# Reading a nanobody interface with a copper(I)-binding protein

The starting design is a 112-residue nanobody that meets its target, a copper(I)-binding protein, with all three CDR loops and part of its framework.

Target: MKFRLSLPMLLMLLALPAVAHDYRQGILSIDHPWSRPTPPGTSMGVGYMAISNTGDTTVTLVGARSTRAAHVSIHESRTQDGVMRMERLSAGLEIPAGETVTLKPHGYHLMLEKLTRPLQEGESIPLTLEFEGADDIAVELKVESLDGPAMPAKDGDMQGGKEMDHSGQGMNHSGD

Starting nanobody: EVQLVESGGGLVQAGGSLRLSCVASGIQFNPLNMAWYRQPPGNERDWVATINWDGPDPADSVKGRFTVSRDNAKNTLYLQMNSLEPEDTATYYCWDILASIWGQGTLVTVSS

Structure prediction before any mutation:
């Protein structure tokens, strides 16, 4: 019996320079879920990550939950009449087929409301992402330092400059 | 453009008082998203005080001496610093967690 597929499979293995994702489940991948430390007096935290959809249909992030917060909601920071405002996305956040949507400072983000205790640098915070069109995905938010992994986006950083807000499209993968 | 601008720092003798201001512009002002931090020379940035739904919440090291207040009409967060000590010498920063921005800081120097 000849292994006629052995050479193609060997080539396929050699051609699989896998893109490393922190979490994968079905058609979805989640990369770099992170948060910031919170002051003891604050009961609210943030969550950021990149969500990739390798499927052929749109998937919608409709919510999230964590044992560390009473509620987790999805928000967008938008500039209106020269003022940045935070608005809740009650209908969720669409992740179009073949696209990556990034939750980041000055853009889309999660809010962890009524924290059970402050978020401390170095903690891992359990978070379950809830989707329409895909199964739930459990991740851990890594609480980074106040100054890392990066300062806030260059555009809104110490300069208070113009934001390259990508509005969930035209993502700036360089960020810099 | 989104900015936090601190002011009110300066040189003061031990036992003195200063009031710092943080003016937010280009962002919806919400003091519950904001905090005061400080960075002593050669050291890491430390939390100083917040204002929460229960009122001002200072760090233990400044409790009884520092308090936070706000003026929503002026989009301003305040830090009232009384009974200043040389150990309070630092650059003081305003922080907004949702916008993930720092102000440029205001230097407070307390002479002995």
């Amino acid at each position: 019996m000849k292994f006629r597929l052995s050479l193609p499979m060997l080539l396929m293995l050699l051609a699989l320079p896998a893109v490393a994702h922190d979490y994968r489940q079905g058609i979805l991948s989640i990369d770099h879920p992170w948060s910031r430390p919170t002051p003891p007096g604050t009961s609210m935290g943030v969550g950021y990550m990149a969500i990739s959809n390798t499927g052929d249909t749109t998937v919608t992030l409709v919510g999230a939950r964590s044992t560390r917060a009473a509620h987790v909601s999805i928000h967008e920071s938008r500039t209106q009449d020269g003022v940045m405002r935070m608005e809740r996305l009650s209908a969720g956040l669409e992740i179009p087929a073949g696209e990556t949507v990034t939750l980041k400072p000055h853009g889309y983000h999660l809010m962890l409301e009524k924290l059970t205790r402050p978020l401390q640098e170095g903690e891992s915070i359990p978070l379950t992402l809830e989707f329409e069109g895909a199964d739930d995905i459990a991740v851990e938010l890594k609480v980074e330092s106040l100054d890392g992994p990066a300062m806030p986006a260059k555009d809104g950083d110490m300069q208070g400059g113009k934001e390259m807000d990508h509005s969930g499209q035209g993502m700036n993968h360089s960020g810099d | 453009e989104v900015q936090l601008v601190e002011s009110g720092g300066g040189l003061v003798q031990a036992g003195g008082s200063l009031r710092l201001s943080c003016v937010a512009s280009g962002i919806q002002f919400n003091p519950l998203n904001m905090a005061w931090y400080r960075q002593p020379p050669g050291n890491e940035r430390d939390w100083v005080a917040t204002i929460n739904w229960d009122g001002p919440d200072p760090a233990d090291s400044v409790k009884g001496r520092f308090t936070v207040s706000r003026d929503n009409a002026k989009n301003t967060l305040y830090l009232q610093m009384n009974s200043l000590e040389p150990e309070d010498t630092a650059t003081y920063y305003c922080w907004d967690i949702l916008a993930s921005i720092w102000g440029q800081g205001t230097l407070v120097t307390v002479s002995s």

Numbering is sequential along each chain and follows no antibody scheme. In CDR1, G26 and Q28 pair their backbones with that of target strand residue M84. The binder's A35, W47, T50, N52 and D57 gather around the target's P39–G41 loop. In CDR3, I97 and L98 lie against a hydrophobic patch of target V46, M86 and M111, while A99 and S100 reach target H106 and Y48. Framework aromatics cover target L146, and binder R45 forms a salt bridge with target D147.

Nothing here is measured in a lab: the structures are computed, and each effect is judged from the modelled interface. Every mutant is compared with the parent sequence, meaning the best design so far.

## 1. N52R

What happens when arginine replaces this CDR2 asparagine?

Prediction: Binding is expected to stay about the same. N52 hydrogen-bonds to the backbone of target G41, whereas R52 finds no lasting partner in a shifted pose. That bond therefore seems dispensable. The parent sequence stays.

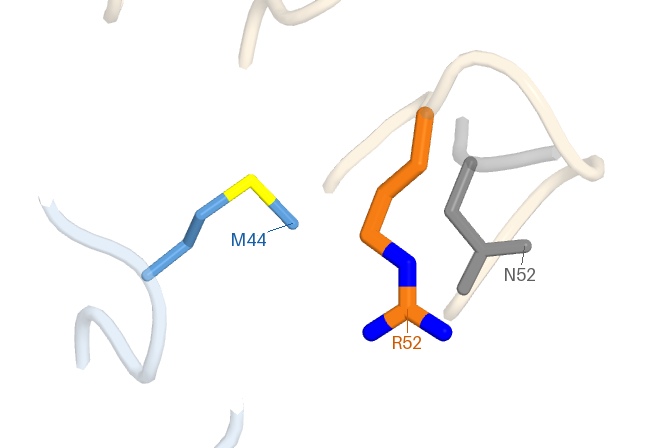
N52R near target M44, with the old binder laid onto the new pose, the old side chain gray, the new one orange and the target blue. The close-ups each come from a single predicted structure, whose polar contacts are dashed; the description keeps to bonds found in a majority of the models.

## 2. N52Y

How does tyrosine fare at the same position?

Prediction: This swap is predicted to weaken binding. The mutant has no reliable pose, so its contacts cannot explain why. Since arginine gives up the bond to target G41 at no apparent cost, the difficulty may be fitting a rigid ring. N52 remains.

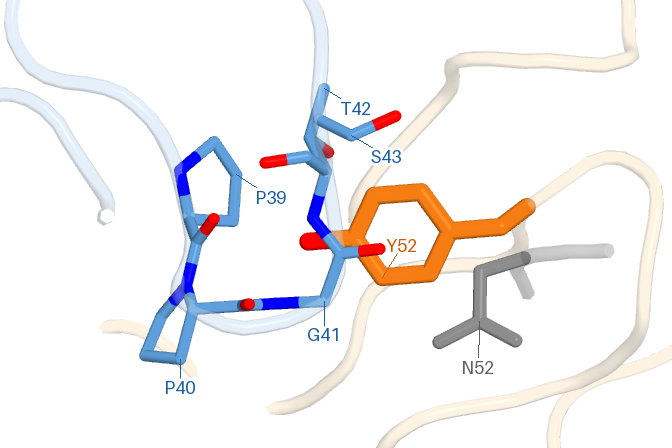
N52Y laid onto the parent's pose, beside target P39 through S43.

## 3. A99N

What does an amide do in place of this small CDR3 side chain?

Prediction: It strengthens modelled binding greatly. N99 keeps alanine's backbone hydrogen bond to target H106 and also rests against target M84.

As the pose adjusts, binder I97 reaches target P39 and T42, and the backbone of binder S100 bonds to H106. Binder Q28 loses its pairing with M84, and L98 leaves target M86. The gain may reflect both the added contact and a reseated CDR3. A99N is carried forward.

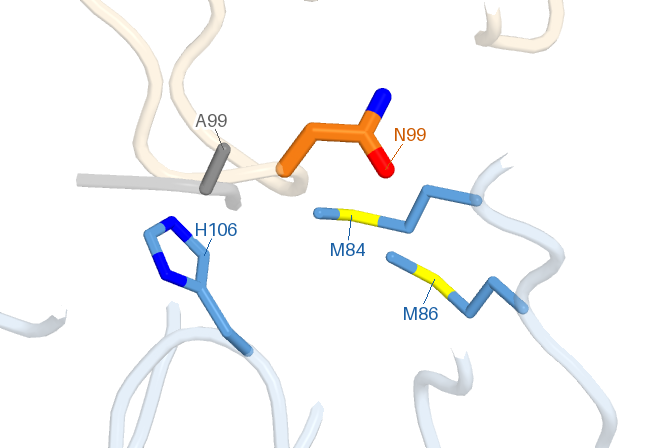
A99N with target M84, M86 and H106.

## 4. T50M

What follows if a CDR2 threonine becomes methionine?

Prediction: Much weaker binding is expected. In the parent sequence, T50 hydrogen-bonds to the backbone of target P40. Methionine has no hydroxyl and lies against target P39 and T42 instead.

Binder Q28 and L98 recover their earlier contacts, but A35 leaves P39 and S100 loses its bond to target H106. A short polar side chain probably lets this target loop sit more snugly. T50 is kept.

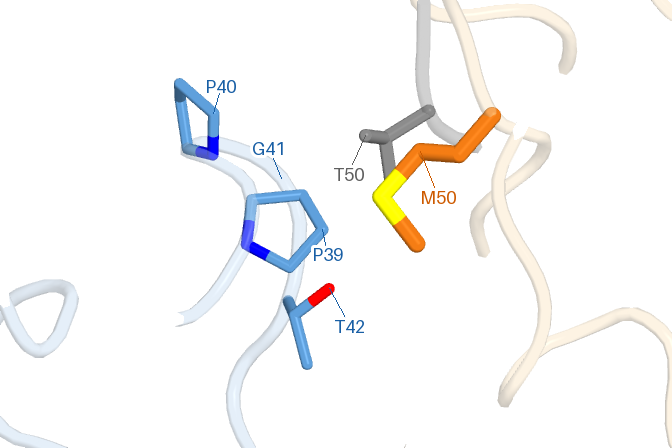
T50M beside target P39, P40, G41 and T42.

## 5. S100K

How does a positive charge at this CDR3 position affect binding?

Prediction: Lysine is predicted to weaken it sharply. The parent's S100 bonds through its backbone to target H106, while the mutant cannot be placed with confidence. Target R36 is nearby, so repulsion between like charges is a plausible cause. The swap is dropped.

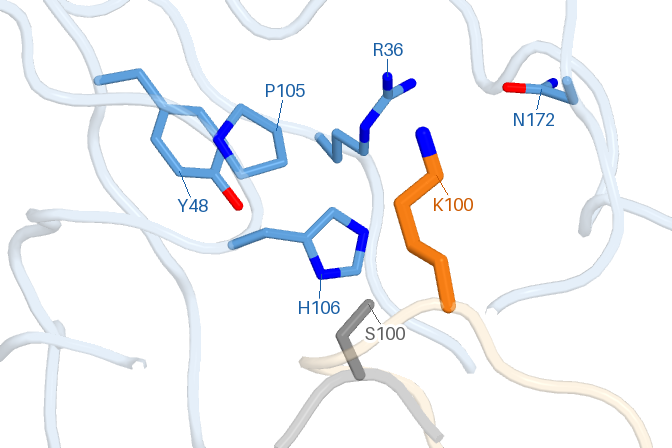
S100K with target R36, Y48, P105 and H106.

## 6. I97H

What changes when a CDR3 isoleucine gives way to histidine?

Prediction: The swap is predicted to strengthen binding. I97 touches target P39 and T42. H97 lies against target T38 and P39 and hydrogen-bonds to the backbone of target M44, suggesting that the site suits a ring able both to pack and to bond.

Elsewhere in the binder, E1 pairs with the backbone of target G82, L98 regains target M86 and S100 bonds to target Y48, although W47 leaves P39. I97H joins the parent sequence.

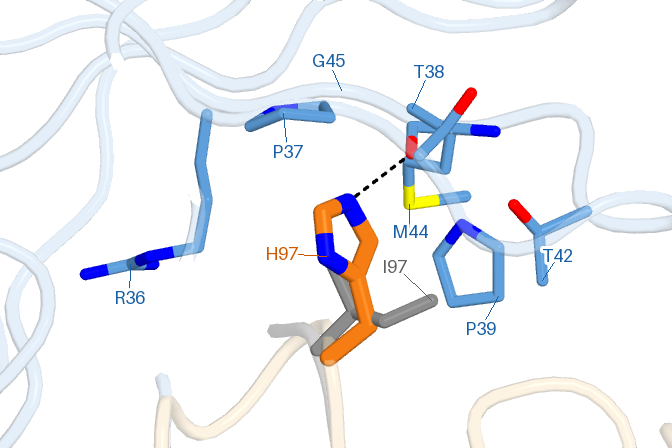
I97H among target T38, P39, T42 and M44.

## 7. N99L

How does leucine compare with the similarly sized asparagine in CDR3?

Prediction: Computed binding is far weaker. L99 retains the contact with target M84 and the backbone bond to target H106, and even adds target M86. In the shifted pose, binder Q28 pairs with M84 and L98 touches target V46. These contacts do not explain the drop, a reminder that more contact need not mean a better design. N99 stays.

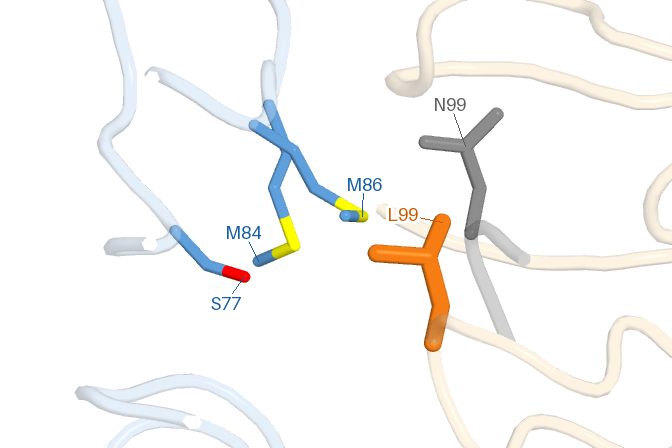
N99L with target S77, M84 and M86.

## 8. L98T

What if the neighbouring leucine becomes threonine?

Prediction: This is expected to weaken binding greatly. L98 nestles among target M44, M86 and M111, and no dependable pose emerges with T98. Methionines offer a pliable, oily surface, which a shorter, partly polar side chain probably covers poorly. L98 is retained.

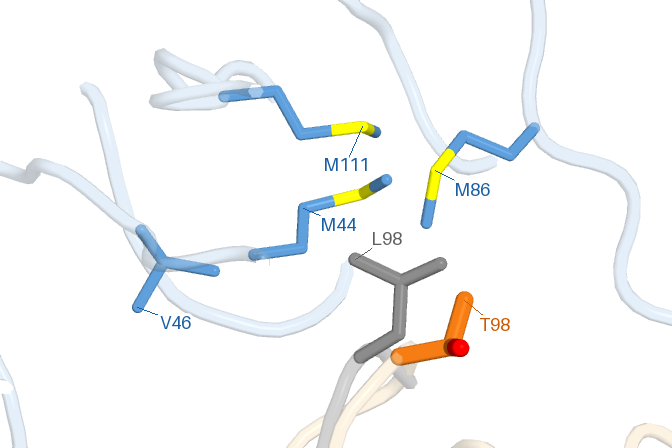
L98T laid onto the parent's pose, with target M44, V46, M86 and M111.

## 9. N99I

What does isoleucine, branched closer to the backbone than leucine, do at position 99?

Prediction: It weakens modelled binding by a wide margin. I99 keeps the backbone bond to target H106 but trades target M84 for M86. Binder E1, T50 and S100 lose their hydrogen bonds to target G82, P40 and H106, respectively.

Together with leucine, this suggests that hydrophobic bulk suits the position poorly despite the nearby methionines. The parent sequence is unchanged.

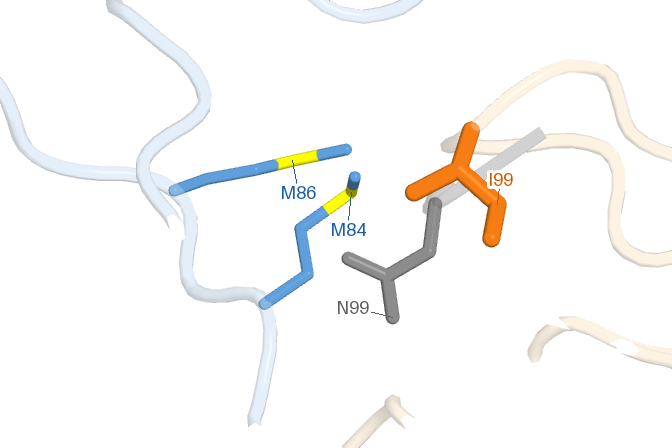
N99I beside target M84 and M86.

## 10. H97G

What is the effect of removing this CDR3 side chain altogether?

Prediction: A large loss of binding is predicted. Glycine cannot reproduce the ring's packing against target T38 and P39 or its bond to the backbone of target M44, and it may also loosen the loop. That remains an inference, because the mutant's placement is uncertain. H97 stays.

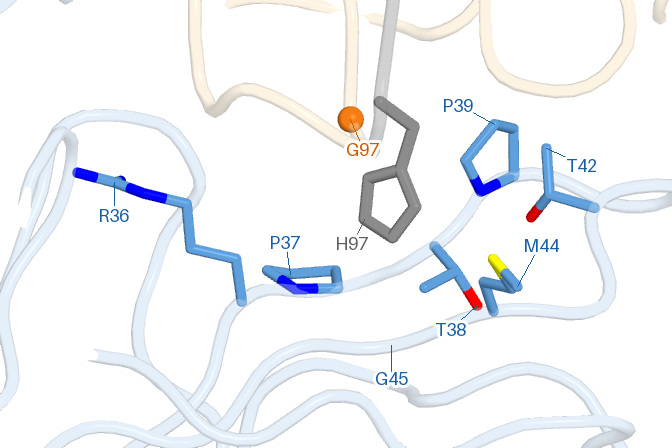
H97G among target T38, P39, T42 and M44.

## 11. G26L, N52T, H97F and L98P

How do these swaps, spread over all three CDRs, act together?

Prediction: They are predicted to weaken binding severely. L26 loses glycine's backbone pairing with target M84. Position 52 goes from grazing target G41 to resting on target M44. F97 touches target T42 and M44 without histidine's hydrogen bond. P98 keeps only M86 of leucine's target methionines, adding target H109 and a backbone bond to target Y48.

The binder also loses the contacts of A35 with target P39 and Y37 with target L146. Earlier mutants make positions 97 and 98 suspects, but no swap is isolated here. None is kept.

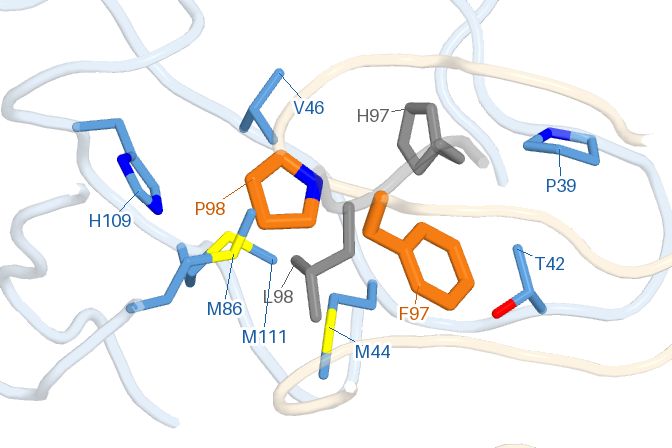
H97F and L98P with target P39, T42, M44, M86, H109 and M111.

## 12. A35K, N52S, N99P and I101Q

What comes of combining a CDR1 lysine and a CDR2 serine with proline and glutamine in CDR3?

Prediction: Binding is computed to be much weaker, and no trustworthy pose is found. In the parent sequence, A35 sits against target P39 and N99 engages target M84 and H106, while N52 and I101 only brush the target. Lysine might crowd P39, or proline might distort CDR3, but the effects cannot be separated. The whole set is discarded.

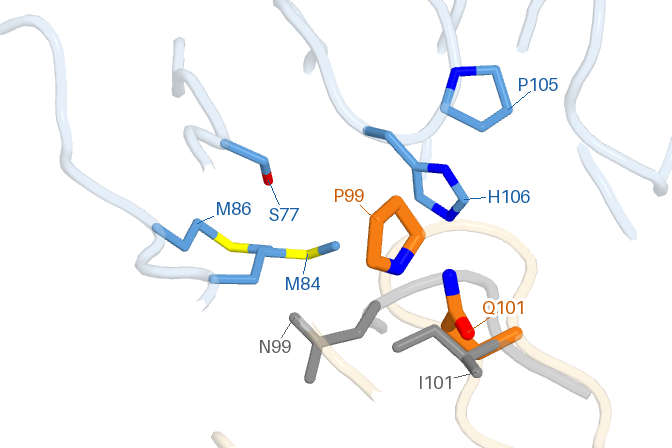
N99P and I101Q laid onto the parent's pose, near target M84, M86, P105 and H106.

## 13. S100D

How does a negative charge fare in place of the CDR3 serine?

Prediction: Aspartate is predicted to strengthen binding. S100 hydrogen-bonds to target R36, Y48 and H106. D100 instead lies against target R36 and P105 and forms a salt bridge with R36. Charge pairing would account for both this gain and the loss with lysine.

CDR1 also resettles, with I27 and Q28 engaging target M84 and Q28 touching target R85. Binder E1 and H97 lose their bonds to target G82 and M44. S100D is carried forward.

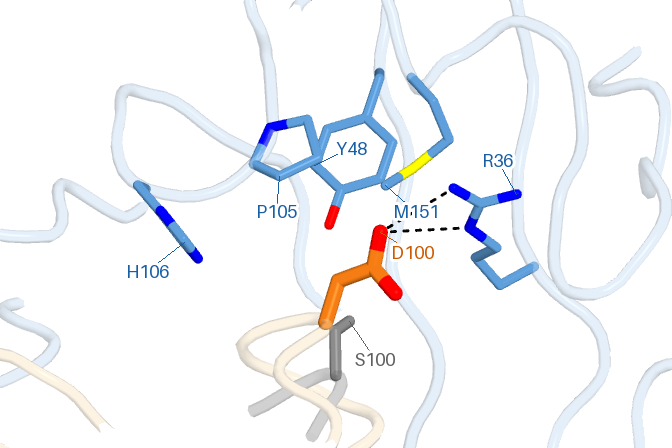
S100D with target R36, Y48, P105 and H106.

## 14. D100Y

What happens if that aspartate becomes tyrosine?

Prediction: The swap weakens modelled binding. Y100 still touches target R36 and P105 and adds target P149, but a hydrogen bond replaces the salt bridge to R36. Although binder R45 gains a salt bridge with target D147, a neutral ring appears to serve less well here than a negative charge. D100 remains.

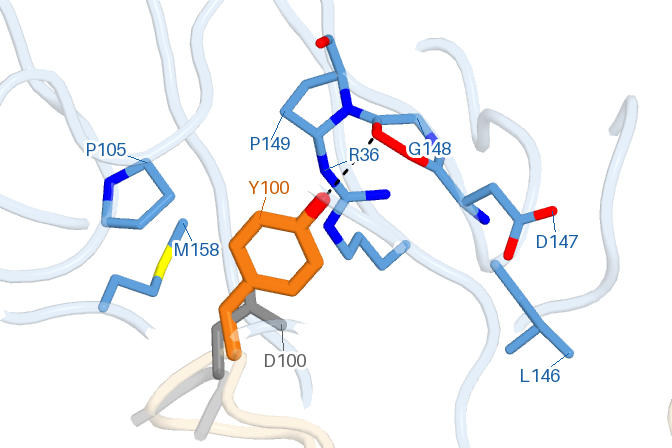
D100Y with target R36, P105, D147 and P149.

## 15. N33P

What does proline do at this CDR1 position?

Prediction: It leaves expected binding essentially unchanged. N33 skims target M44, and P33 skims target T42. Binder N52 gains a hydrogen bond to target G41 and H97 gains bonds to target R36 and M44, while D100 leaves target P105. This peripheral position seems to tolerate proline, but the swap is not adopted here.

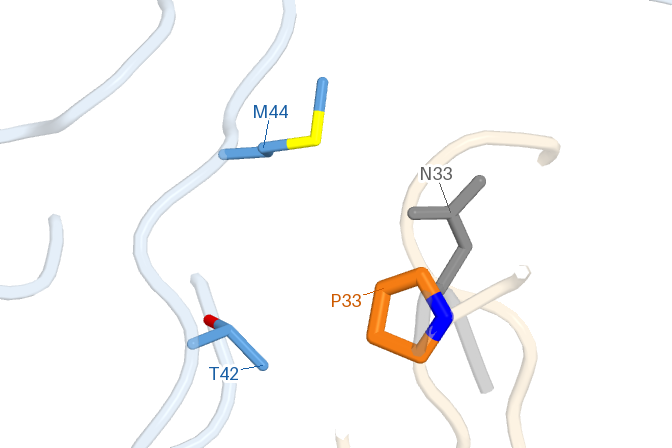
N33P near target T42 and M44.

## 16. N33P, N52V, D54T and D57T

How does the same proline behave alongside three CDR2 swaps?

Prediction: The combination is predicted to strengthen binding. V52 rests on target T42, where N52 rested on target G41. P33 and T57 make only glancing contact, as their predecessors did, and position 54 has no steady partner before or after. Binder H97 recovers its bond to the backbone of target M44, while L98 leaves target G45.

Proline alone makes little difference, so the CDR2 swaps probably contribute, perhaps through valine's packing or the removal of negative charge. Their shares are unknown. All four swaps enter the parent sequence.

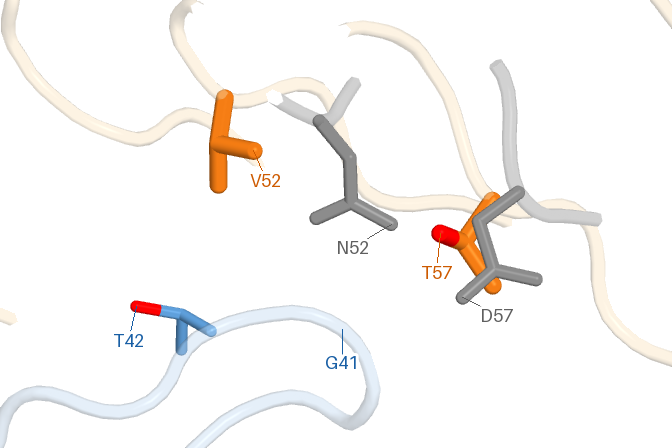
N52V and D57T by target G41 and T42, with the old binder laid onto the new pose.

## 17. Q28K

What results from exchanging a CDR1 glutamine for lysine?

Prediction: Weaker binding is expected. Q28 pairs with the backbone of target M84, and both touches and hydrogen-bonds to target R85. K28 holds none of these contacts, and binder I27 also leaves M84 as I101 moves onto it. Repulsion from R85 may push CDR1 off the strand. Q28 is kept.

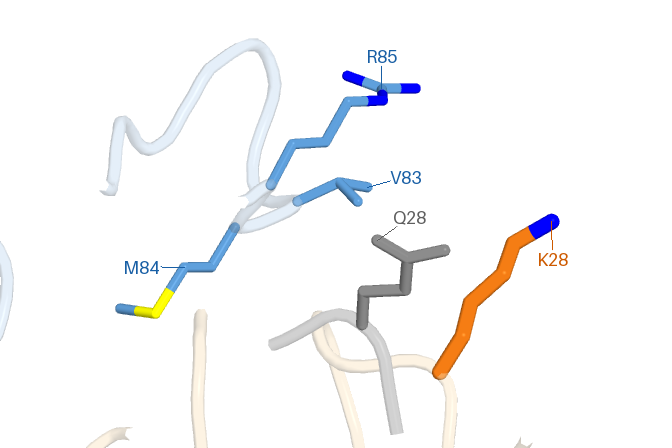
Q28K beside target V83, M84 and R85.

## 18. L32K, P58Y, H97F and N99G

What do swaps in CDR1 and CDR2 do when joined by phenylalanine and glycine in CDR3?

Prediction: Together they are predicted to weaken binding. K32 just reaches target M86, where L32 had no steady partner, and position 58 stays out of steady contact. F97 keeps target P39 and T42 but loses T38 and the bond to M44. G99 retains the backbone bond to target H106 but gives up target M84.

Binder I27 and D100 also lose packing against target M84 and R36. The CDR3 swaps are plausible causes, though neither is tested alone. The parent sequence stands.

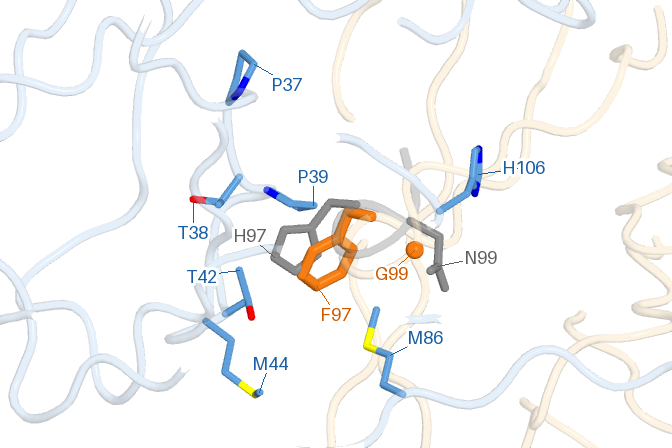
H97F and N99G with target T38, P39, T42, M44, M86 and H106.

## What this target wants from a binder

The best design is mutant 16, which carries N33P, N52V, D54T, D57T, I97H, A99N and S100D. Its interface is confidently modelled, and it is predicted to bind far more strongly than the start.

Final nanobody: EVQLVESGGGLVQAGGSLRLSCVASGIQFNPLPMAWYRQPPGNERDWVATIVWTGPTPADSVKGRFTVSRDNAKNTLYLQMNSLEPEDTATYYCWDHLNDIWGQGTLVTVSS

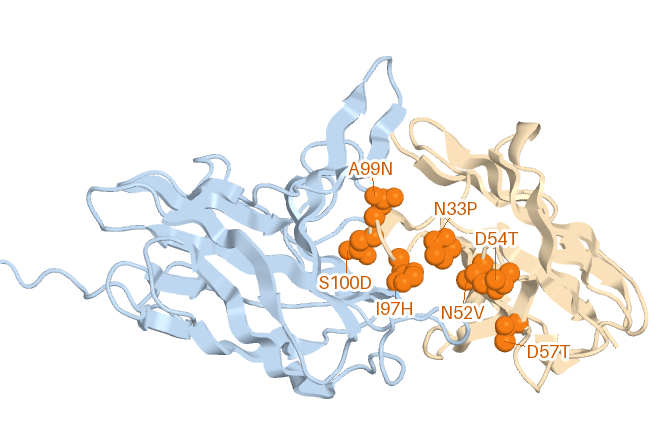
The whole final complex, with the target pale blue, the binder pale orange and side chains that differ from the start as orange spheres.

The predictions favor a CDR3 with a distinct chemistry at each of four positions. Histidine at 97 packs against the target's T38–T42 loop and bonds to its M44 backbone. Leucine at 98 covers target M44, M86 and M111. Asparagine at 99 sits by target M84 and H106, and aspartate at 100 pairs with target R36.

Around this core, they favor a CDR1 lying along target M84, with a neutral glutamine at 28 beside target R85, and a short hydrogen-bond donor at 50 for the backbone of target P40. Binder Y37, W95 and W102 cover target L146, and R45 pairs with target D147, though no swap tests these positions. Binder position 52 is more permissive, accepting arginine alone and valine in combination, but not tyrosine.

The predictions argue against lysine at binder positions 28 or 100, methionine at 50, glycine at 97, threonine at 98, and leucine or isoleucine at 99. Even beside this methionine-rich surface, they favor well-placed polar groups around a hydrophobic L98 over added hydrophobic bulk.